Designing a minibinder against peptidyl-prolyl cis-trans isomerase

The target is a peptidyl-prolyl cis-trans isomerase with this sequence: MADPQAILKTNRGDIVLNLFPNHAPETVANFTGLATGEKKYDAGNGKTGPFYDGLGFHRVISGFMIQGGCPLGTGTGGPGYTFKDEPHPELVFDKPYLLAMANAGPSTNGSQFFITVGPTPHLNRKHTIFGEVADQASRDVVDAIAATQTGPGDRPVEPVVFESVEIVGA

The starting minibinder has this sequence: MTKKEETRHIEEVFDEYFERALKAIRAGNEATFDRLADEAAAKQRSRGLKVDPNNVRKLLKGQVLMKLR

Predicted complex (target, then binder):
């Protein structure tokens, strides 16, 4: 089976992500379905179509992670539903550049996700890991985003926007 | 000390401080949060971990803020 990929096409460059459907099948299906617009959602603001188009990384913490996928751009939004955690014994935060779901506690996954840029073992078994940054060019883009100037709330001073999210091999 | 032991100590210390840190942030009490973060860093050091207190503060705050949303 071919591993699916997502390409986050951002105003700061492309980030290619390998997705882990065998470890986190519902999480990958949710992410890809939102990305293509095939999954039904209620973003609370009338948004339709590909869910992640026009969203971005609204919280950047240097040395830790970059977080995005909130339809409100605030960290408070989601797709109008939540779903279960999918932790897997083989997937822990033992290396940077992992893709994981943000949440507000157990089984509150929605649309928000983060990409790590440093050691984050304190998050082990608290967040579903569902992918990783695929190549060095993409890791360089993630690092550049993680180094962006931020203001209050760890918000990038210059917005980091997903222009589109392409799903490959899903 | 092995990487597994280091990881376990990191997890245990952050777990120990998480709820109090969350309560402090919800209350807008930055002084209490700062003290808790300093204590967490000190506890990691007492267990033999080489940590930057400013980084522990960043990571603890980041973890807490994820749960507020």
């Amino acid at each position: 089976m071919a591993d699916p990929q997502a390409i986050l096409k951002t105003n700061r460059g492309d980030i290619v992500l390998n997705l882990f459907p065998n470890h986190a099948p519902e999480t990958v299906a949710n992410f890809t379905g939102l990305a293509t617009g095939e999954k039904k959602y209620d973003a609370g603001n009338g948004k339709t179509g590909p869910f992640y188009d026009g969203l971005g990384f609204h919280r950047v913490i240097s040395g830790f992670m970059i977080q995005g996928g909130c339809p409100l751009g605030t960290g408070t939004g989601g797709p109008g539903y939540t779903f279960k955690d999918e932790p897997h014994p083989e997937l822990v935060f033992d290396k940077p550049y992992l893709l994981a779901m943000a949440n507000a506690g157990p089984s509150t996954n929605g649309s928000q996700f983060f990409i790590t840029v440093g050691p984050t073992p304190h998050l082990n078994r608290k967040h579903t890991i569902f992918g990783e940054v695929a190549d060095q060019a993409s890791r360089d883009v993630v690092d550049a985003i993680a180094a962006t100037q931020t203001g209050p709330g760890d918000r990038p001073v210059e917005p980091v926007v997903f222009e589109s999210v392409e799903i490959v091999g899903a | 000390m092995t990487k597994k032991e280091e990881t376990r100590h990191i997890e245990e210390v952050f777990d120990e401080y998480f709820e109090r840190a969350l309560k402090a942030i919800r209350a807008g009490n930055e002084a209490t949060f700062d003290r808790l973060a300093d204590e967490a860093a000190a506890k990691q050091r007492s267990r033999g971990l080489k940590v930057d207190p400013n980084n522990v503060r960043k990571l603890l705050k980041g973890q807490v803020l994820m749960k507020l949303r």

All structures and changes in binding described here are a computational model's predictions, not measurements.

1. What does Gly62Ala, in the binder's third helix, do to the starting design? The variant is predicted to bind far worse. Gly62 only grazes the target's Ile61 and Phe64, and with alanine there the model cannot place the binder with confidence. Alanine adds just a methyl group and usually suits a helix better than glycine, so the likely problem is a lack of room against the target.

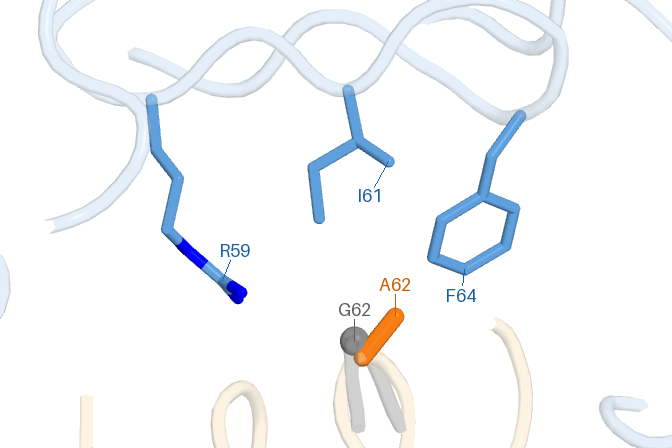
Gly62Ala, with the old residue in gray, the new one in orange and the target's Arg59, Ile61 and Phe64 in blue. Throughout, dashed lines are the polar contacts of just the one model drawn; the text follows the consensus of the predictions, so the two can differ.

2. How does the starting design respond to Leu65Ile, one turn along the same helix? It ranks about the same, and the mutation is not kept. Leu65 lies at the edge of contact with the target's Arg59 and Asp154, whereas isoleucine rests against Arg59. The two hydrophobic side chains are equal in size and differ in where they branch, which seems to matter little here.

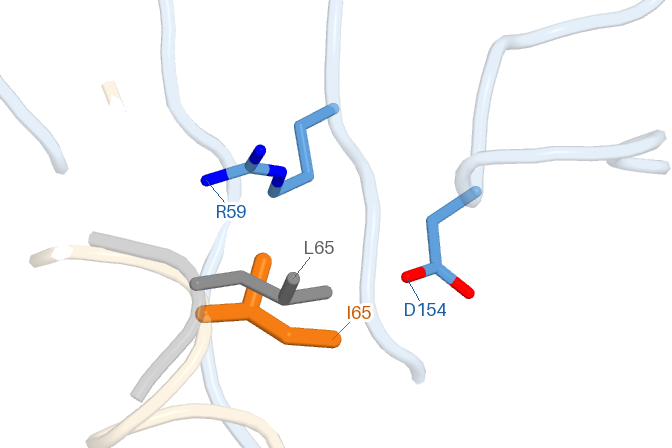
Leu65Ile is shown with the target's Arg59 and Asp154.

3. What happens when Phe14Leu/Lys67Asn changes the first and third helices together? The calculation strongly disfavors the pair. In the starting design, Phe14 lies against the target's His122, while Lys67 hydrogen-bonds to its Asn103 and touches its Ala104. The variant has no reliable modelled placement. Both replacements are smaller and may fall short of these partners, but this round cannot divide the blame between them.

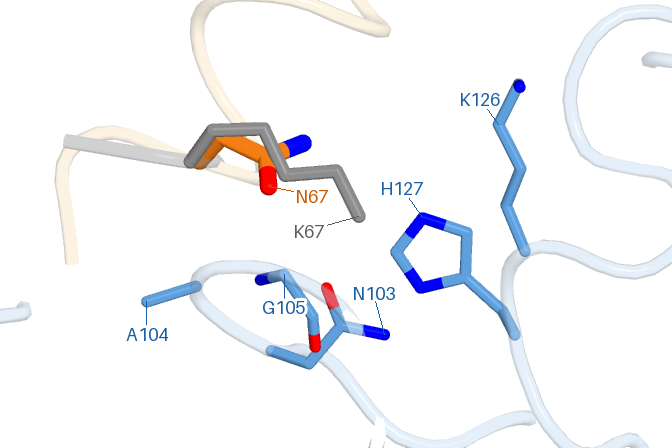
Lys67Asn appears with the target's Asn103, Ala104, Gly105, Lys126 and His127.

4. How does Glu11Phe/Asp15Trp, in the first helix, compare with the starting design? By the model, it is far less likely to bind. Glu11 lies against the target's Asn124, hydrogen-bonds to it and forms a salt bridge with Arg125, while the binder's Asp15 pairs with the target's Lys126. With aromatic rings in place of both acids, no convincing complex emerges. Lost charge pairing is a plausible cause, although added bulk may contribute and neither mutation is tested alone.

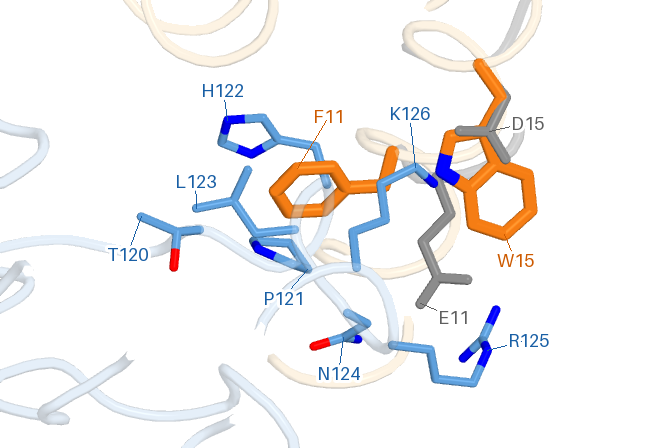
Glu11Phe/Asp15Trp is laid onto the earlier design's pose, beside target residues Thr120 through Lys126.

5. What is the effect of Gln63Ser in the third helix? This variant is expected to be a much stronger binder than the starting design and becomes the best design so far. Glutamine leans on the target's His122 and Leu123, whereas serine makes a hydrogen bond to His122. Nearby, the binder's Met66 trades the target's Phe64 for Ala102, and the binder's Lys67 gains a hydrogen bond to the target's His127. A short polar side chain may let the helix settle more favorably.

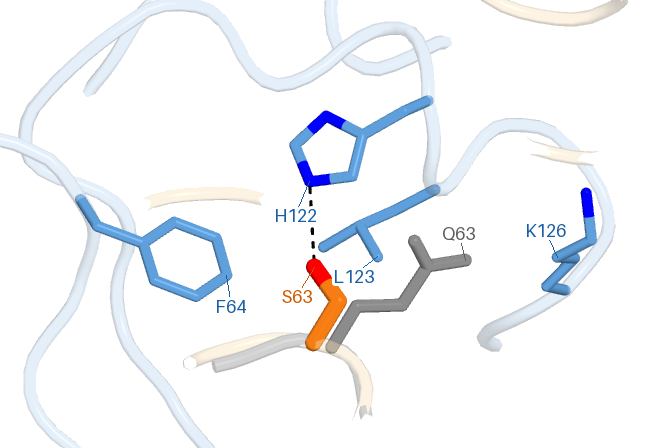
Gln63Ser is drawn with the target's Phe64, His122, Leu123 and Lys126.

6. With Ser63 carried forward, what does Ile10Leu do in the first helix? It ranks far worse than the best design so far and is dropped. Ile10 sits against the target's Pro121, and the leucine variant cannot be positioned with any certainty. Since size and hydrophobicity are preserved, shape is the likely issue: isoleucine branches closer to the backbone, which may suit the proline ring or the binder's own packing.

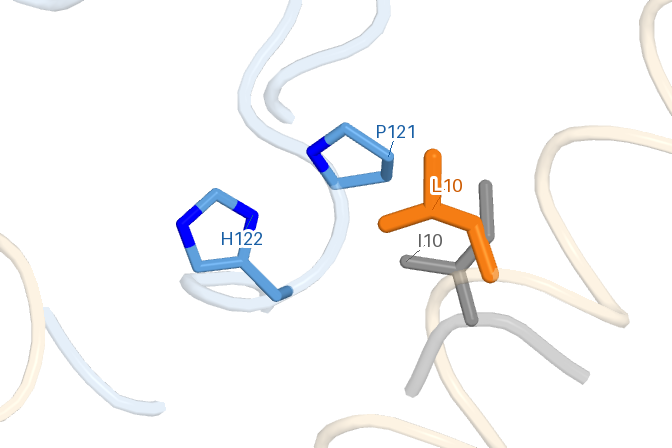
Ile10Leu is shown beside the target's Pro121 and His122.

7. How does Leu65Ile fare in the Ser63 design? Predicted binding is essentially unchanged, so leucine stays. In this design the backbone of Leu65 hydrogen-bonds to the target's Arg59. Isoleucine lies against that arginine instead, and the backbone of the binder's Gly62 takes up a hydrogen bond to it. The binder's Met66 also loses touch with the target's Met65 and His127. These gains and losses may roughly cancel.

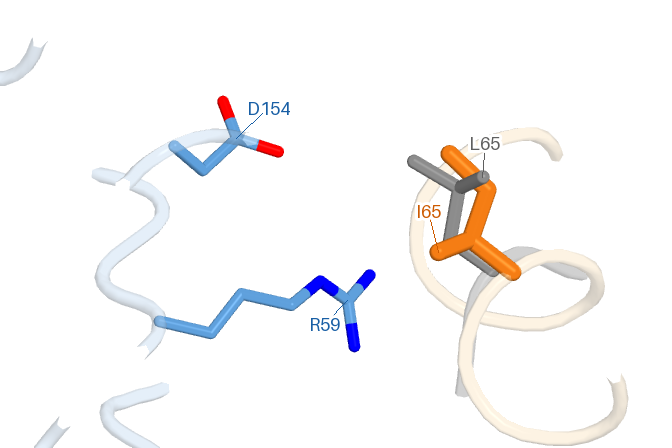
Leu65Ile appears alongside Arg59 and Asp154 of the target.

8. What follows from Glu11Lys, a charge reversal in the first helix? The variant is predicted to bind much worse than the Ser63 design. Lysine touches the target's His122 and Asn124, but glutamate's hydrogen bond to Asn124 and salt bridge with Arg125 are gone. A contact gained between the binder's Thr7 and the target's Pro121 does not compensate. A positive side chain is probably unwelcome near the target's Arg125 and Lys126, and Glu11 is retained.

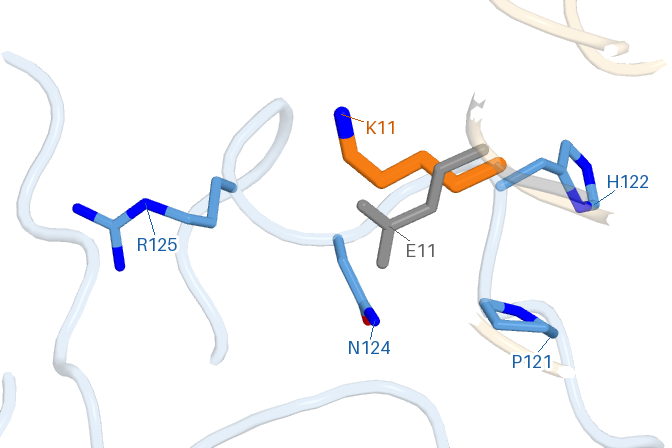
Glu11Lys is drawn with the target's Pro121, His122, Asn124 and Arg125.

9. Where does Ser63Tyr/Leu65Ala, in the third helix, stand against the best design so far? It ranks worse, and neither mutation is kept. Tyrosine spreads over the target's His122, Leu123, Lys126 and His127 but lacks serine's hydrogen bond to His122, and the binder's Met66 leaves the target's Ala102. Ala65 preserves the backbone hydrogen bond to the target's Arg59. The contacts cast suspicion on the tyrosine, though this round alone cannot separate the two mutations.

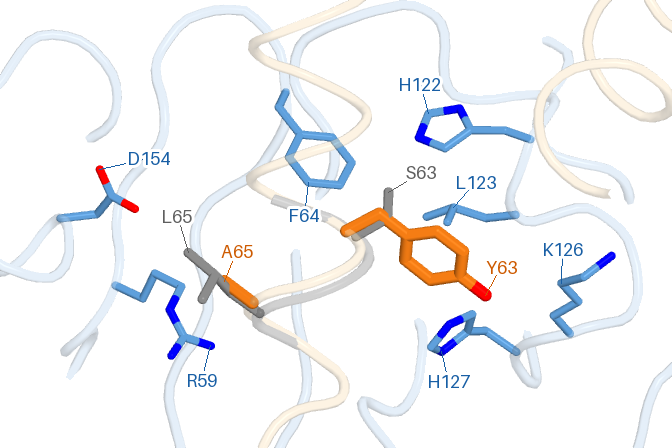
Ser63Tyr/Leu65Ala is shown with target residues including Arg59, His122, Leu123, Lys126 and His127.

10. What does the model make of Lys58Tyr, earlier in the third helix? It finds the variant far less likely to bind than the Ser63 design, so lysine remains. Lys58 lies along the target's Ile61 and hydrogen-bonds to the backbone of its Ser62, while the tyrosine variant yields no dependable complex. Lysine offers a flexible hydrocarbon stem with a hydrogen bond donor at its tip, and a rigid ring probably cannot fill both roles in the same space.

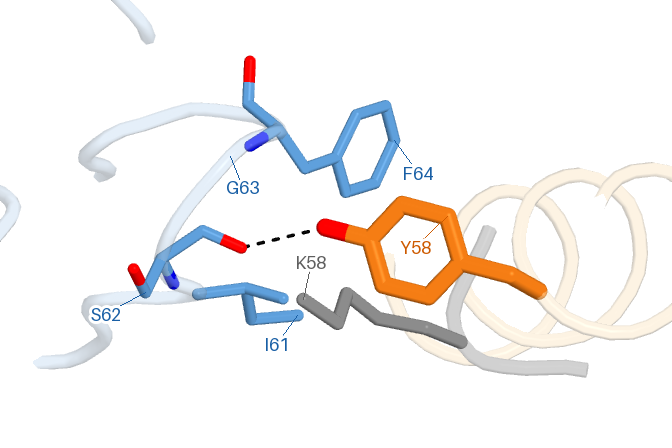
Lys58Tyr appears with the target's Ile61, Ser62, Gly63 and Phe64.

11. How does Ser63Gln/Leu65Gly, in the third helix, affect the best design so far? The pair is disfavored by the calculation and set aside. Glutamine again rests on the target's His122 and Leu123 without serine's hydrogen bond. The binder's Met66 returns from the target's Ala102 to Phe64, and the binder's Lys67 loses its bond to the target's His127. Gly65 scarcely reaches the target's Arg59, which bonds to the binder's Gly62 backbone instead. This looks like round 5 in reverse, although glycine's flexibility may also play a part.

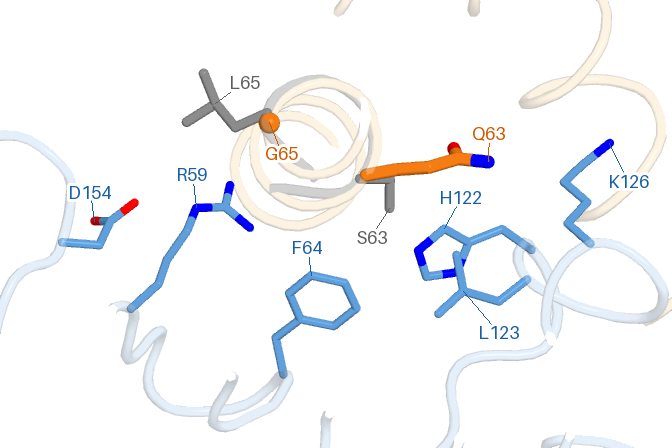
Ser63Gln/Leu65Gly is drawn with target residues including Arg59, Phe64, His122 and Leu123.

12. What does Ser63Tyr do on its own? The result is expected to be a weaker binder than the Ser63 design, which stays in place. The ring contacts the target's His122, Leu123 and His127, but the hydrogen bond to His122 disappears, as does the contact between the binder's Met66 and the target's Ala102. Tyrosine is thus enough to lower the ranking without the alanine of round 9. A small, well-placed hydroxyl appears to be worth more here than broad contact.

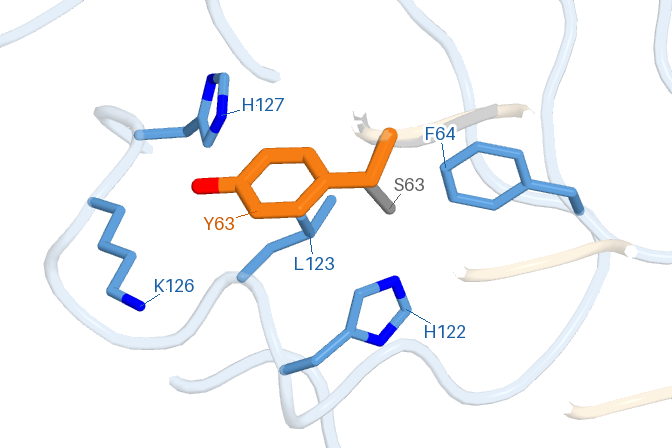
Ser63Tyr is shown with the target's Phe64, His122, Leu123 and His127.

13. What comes of Glu11Gln, which turns an acid in the first helix into an amide? It is predicted to bind worse than the best design so far and is not adopted. Glutamine hydrogen-bonds to the target's Arg125 and to the backbone of Asn124, but cannot form glutamate's salt bridge. The binder's Thr7 and Met66 gain contacts with the target's Pro121 and Phe64, respectively, without making up the difference. Together with round 8, this suggests that charge matters: negative ranks highest, neutral lower and positive far lower.

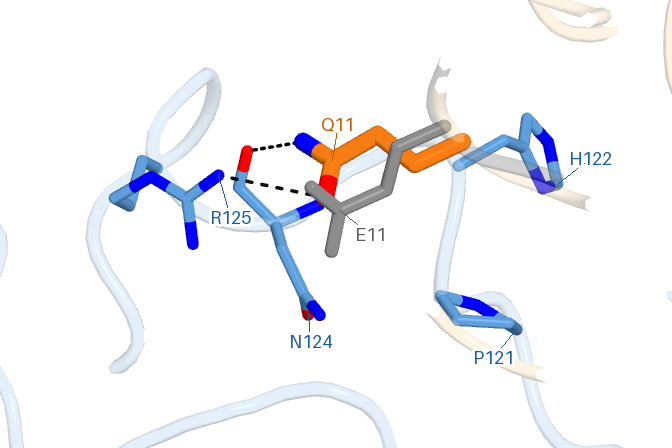
Glu11Gln appears beside the target's Pro121, His122, Asn124 and Arg125.

14. How does Thr7Asn/Leu65Ile, in the first and third helices, compare with the Ser63 design? The calculation favors it, and both mutations join the best design so far. Thr7 only brushes the target's Pro121 and Asn124, whereas asparagine settles against Pro121. The changes of round 7 recur: Ile65 and the Gly62 backbone engage the target's Arg59, and the binder's Met66 loses the target's Met65 and His127. Because Leu65Ile alone makes little difference, the gain probably comes from Asn7, either by itself or in combination with Ile65.

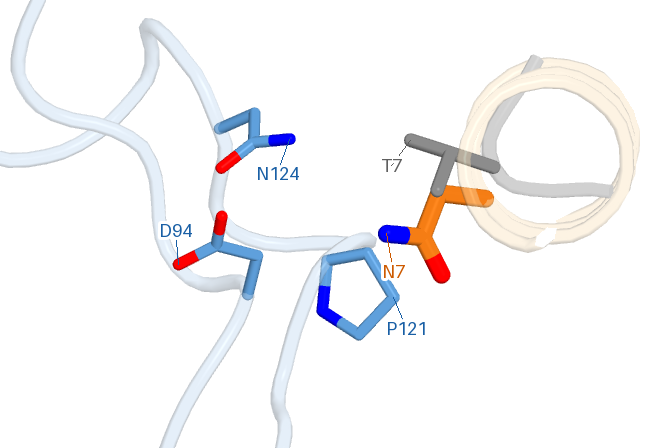
Thr7Asn is drawn with the target's Asp94, Pro121 and Asn124.

15. What happens when Asn55His is added in the third helix? The variant is predicted to bind better and becomes the best design so far. Asn55 has no consistent contact with the target, and histidine makes only a glancing one with the target's Gly63. The contacts do not explain the improvement.

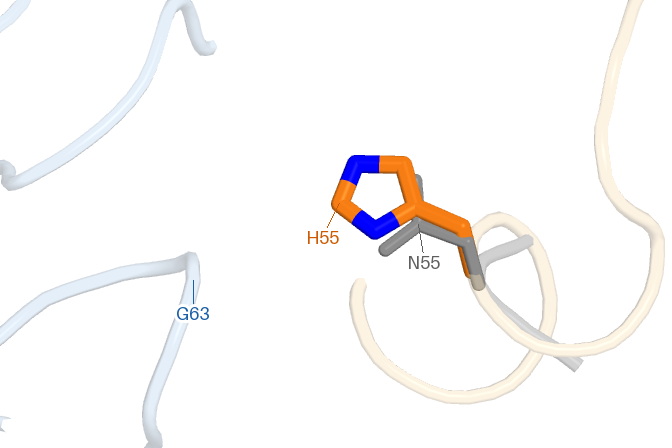
Asn55His is shown with the target's Gly63.

16. With His55 carried forward, how does Lys67Leu fare near the end of the third helix? It ranks far worse, and lysine is kept. Lys67 hydrogen-bonds to the target's Asn103 and His127 and lies against its Ala104. Leucine still touches Asn103 and Ala104, but its side chain can make neither hydrogen bond. This part of the target seems to need a long side chain with a polar tip, a reading also consistent with the shorter asparagine of round 3.

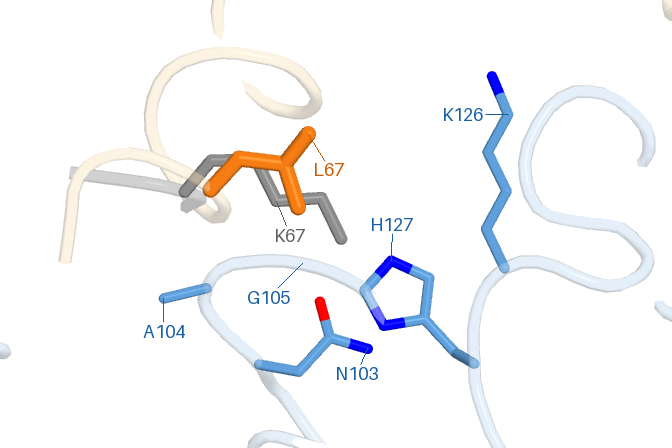
Lys67Leu appears with the target's Asn103, Ala104, Gly105, Lys126 and His127.

17. What does Gly62Glu, in the third helix, do to the best design so far? The variant is expected to be a far weaker binder and is discarded. Glutamate reaches the target's Phe64 and hydrogen-bonds to its His122, while the backbone bond to the target's Arg59 passes from the binder's Gly62 to Ile65. The binder's Phe18 and Met66 also gain contacts with the target's Lys126 and Phe64, respectively. However, the binder's Ile10 leaves the target's Pro121, and the binder's Lys58 loses the target's Ile61 and Ser62. As with alanine in round 1, a side chain here probably disturbs the close fit of the helix.

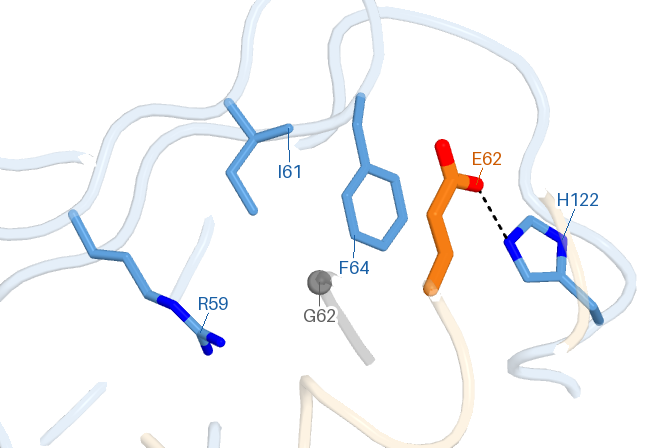
Gly62Glu is drawn with the target's Arg59, Ile61, Phe64 and His122.

The best design overall carries Thr7Asn/Asn55His/Gln63Ser/Leu65Ile. It is predicted to bind far better than the starting design, and its interface is modelled with confidence.

Its sequence is: MTKKEENRHIEEVFDEYFERALKAIRAGNEATFDRLADEAAAKQRSRGLKVDPNHVRKLLKGSVIMKLR

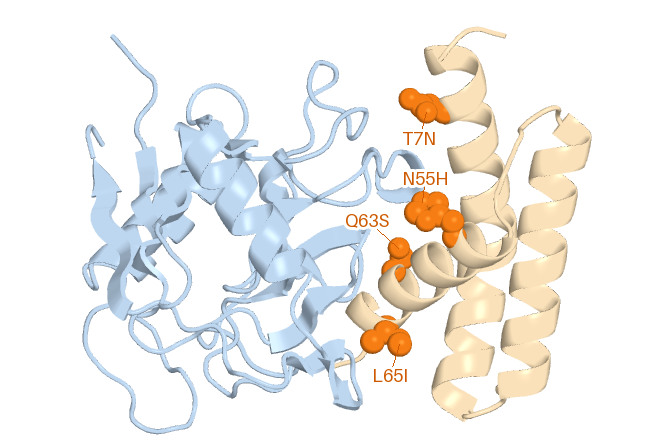
The whole final complex, with the target in pale blue, the binder in pale orange and the side chains that differ from the start as orange spheres.

Against this target, the predictions favor a binder that engages through its first and third helices. On the first, they favor Asn7 and Ile10 against the target's Pro121, and a negative charge at position 11 to pair with the target's Arg125. The binder's Phe14 and Asp15 supply an aromatic contact with the target's His122 and a salt bridge with its Lys126, though each is changed only alongside another mutation, so their separate importance is uncertain.

On the third helix, the predictions favor glycine at position 62 and a small hydrogen-bonding serine at 63, facing the target's His122. Lysines suit both flanks, with Lys58 reaching the target's Ile61 and Ser62, and Lys67 reaching its Asn103 and His127. Histidine is preferred to asparagine at binder position 55 for unclear reasons, and position 65 accepts leucine or isoleucine. The binder's Leu59 and Met66 provide hydrophobic contacts, and its Lys3 and Arg69 bond to the target's backbone, but none of these four is varied.

The calculation argues against adding a side chain at binder position 62, placing a large one at 63, neutralizing or reversing the charge at 11, or trading Lys58 or Lys67 for a more hydrophobic residue. Even leucine in place of Ile10 is strongly disfavored, which suggests that this surface asks for the right shape as well as the right chemistry.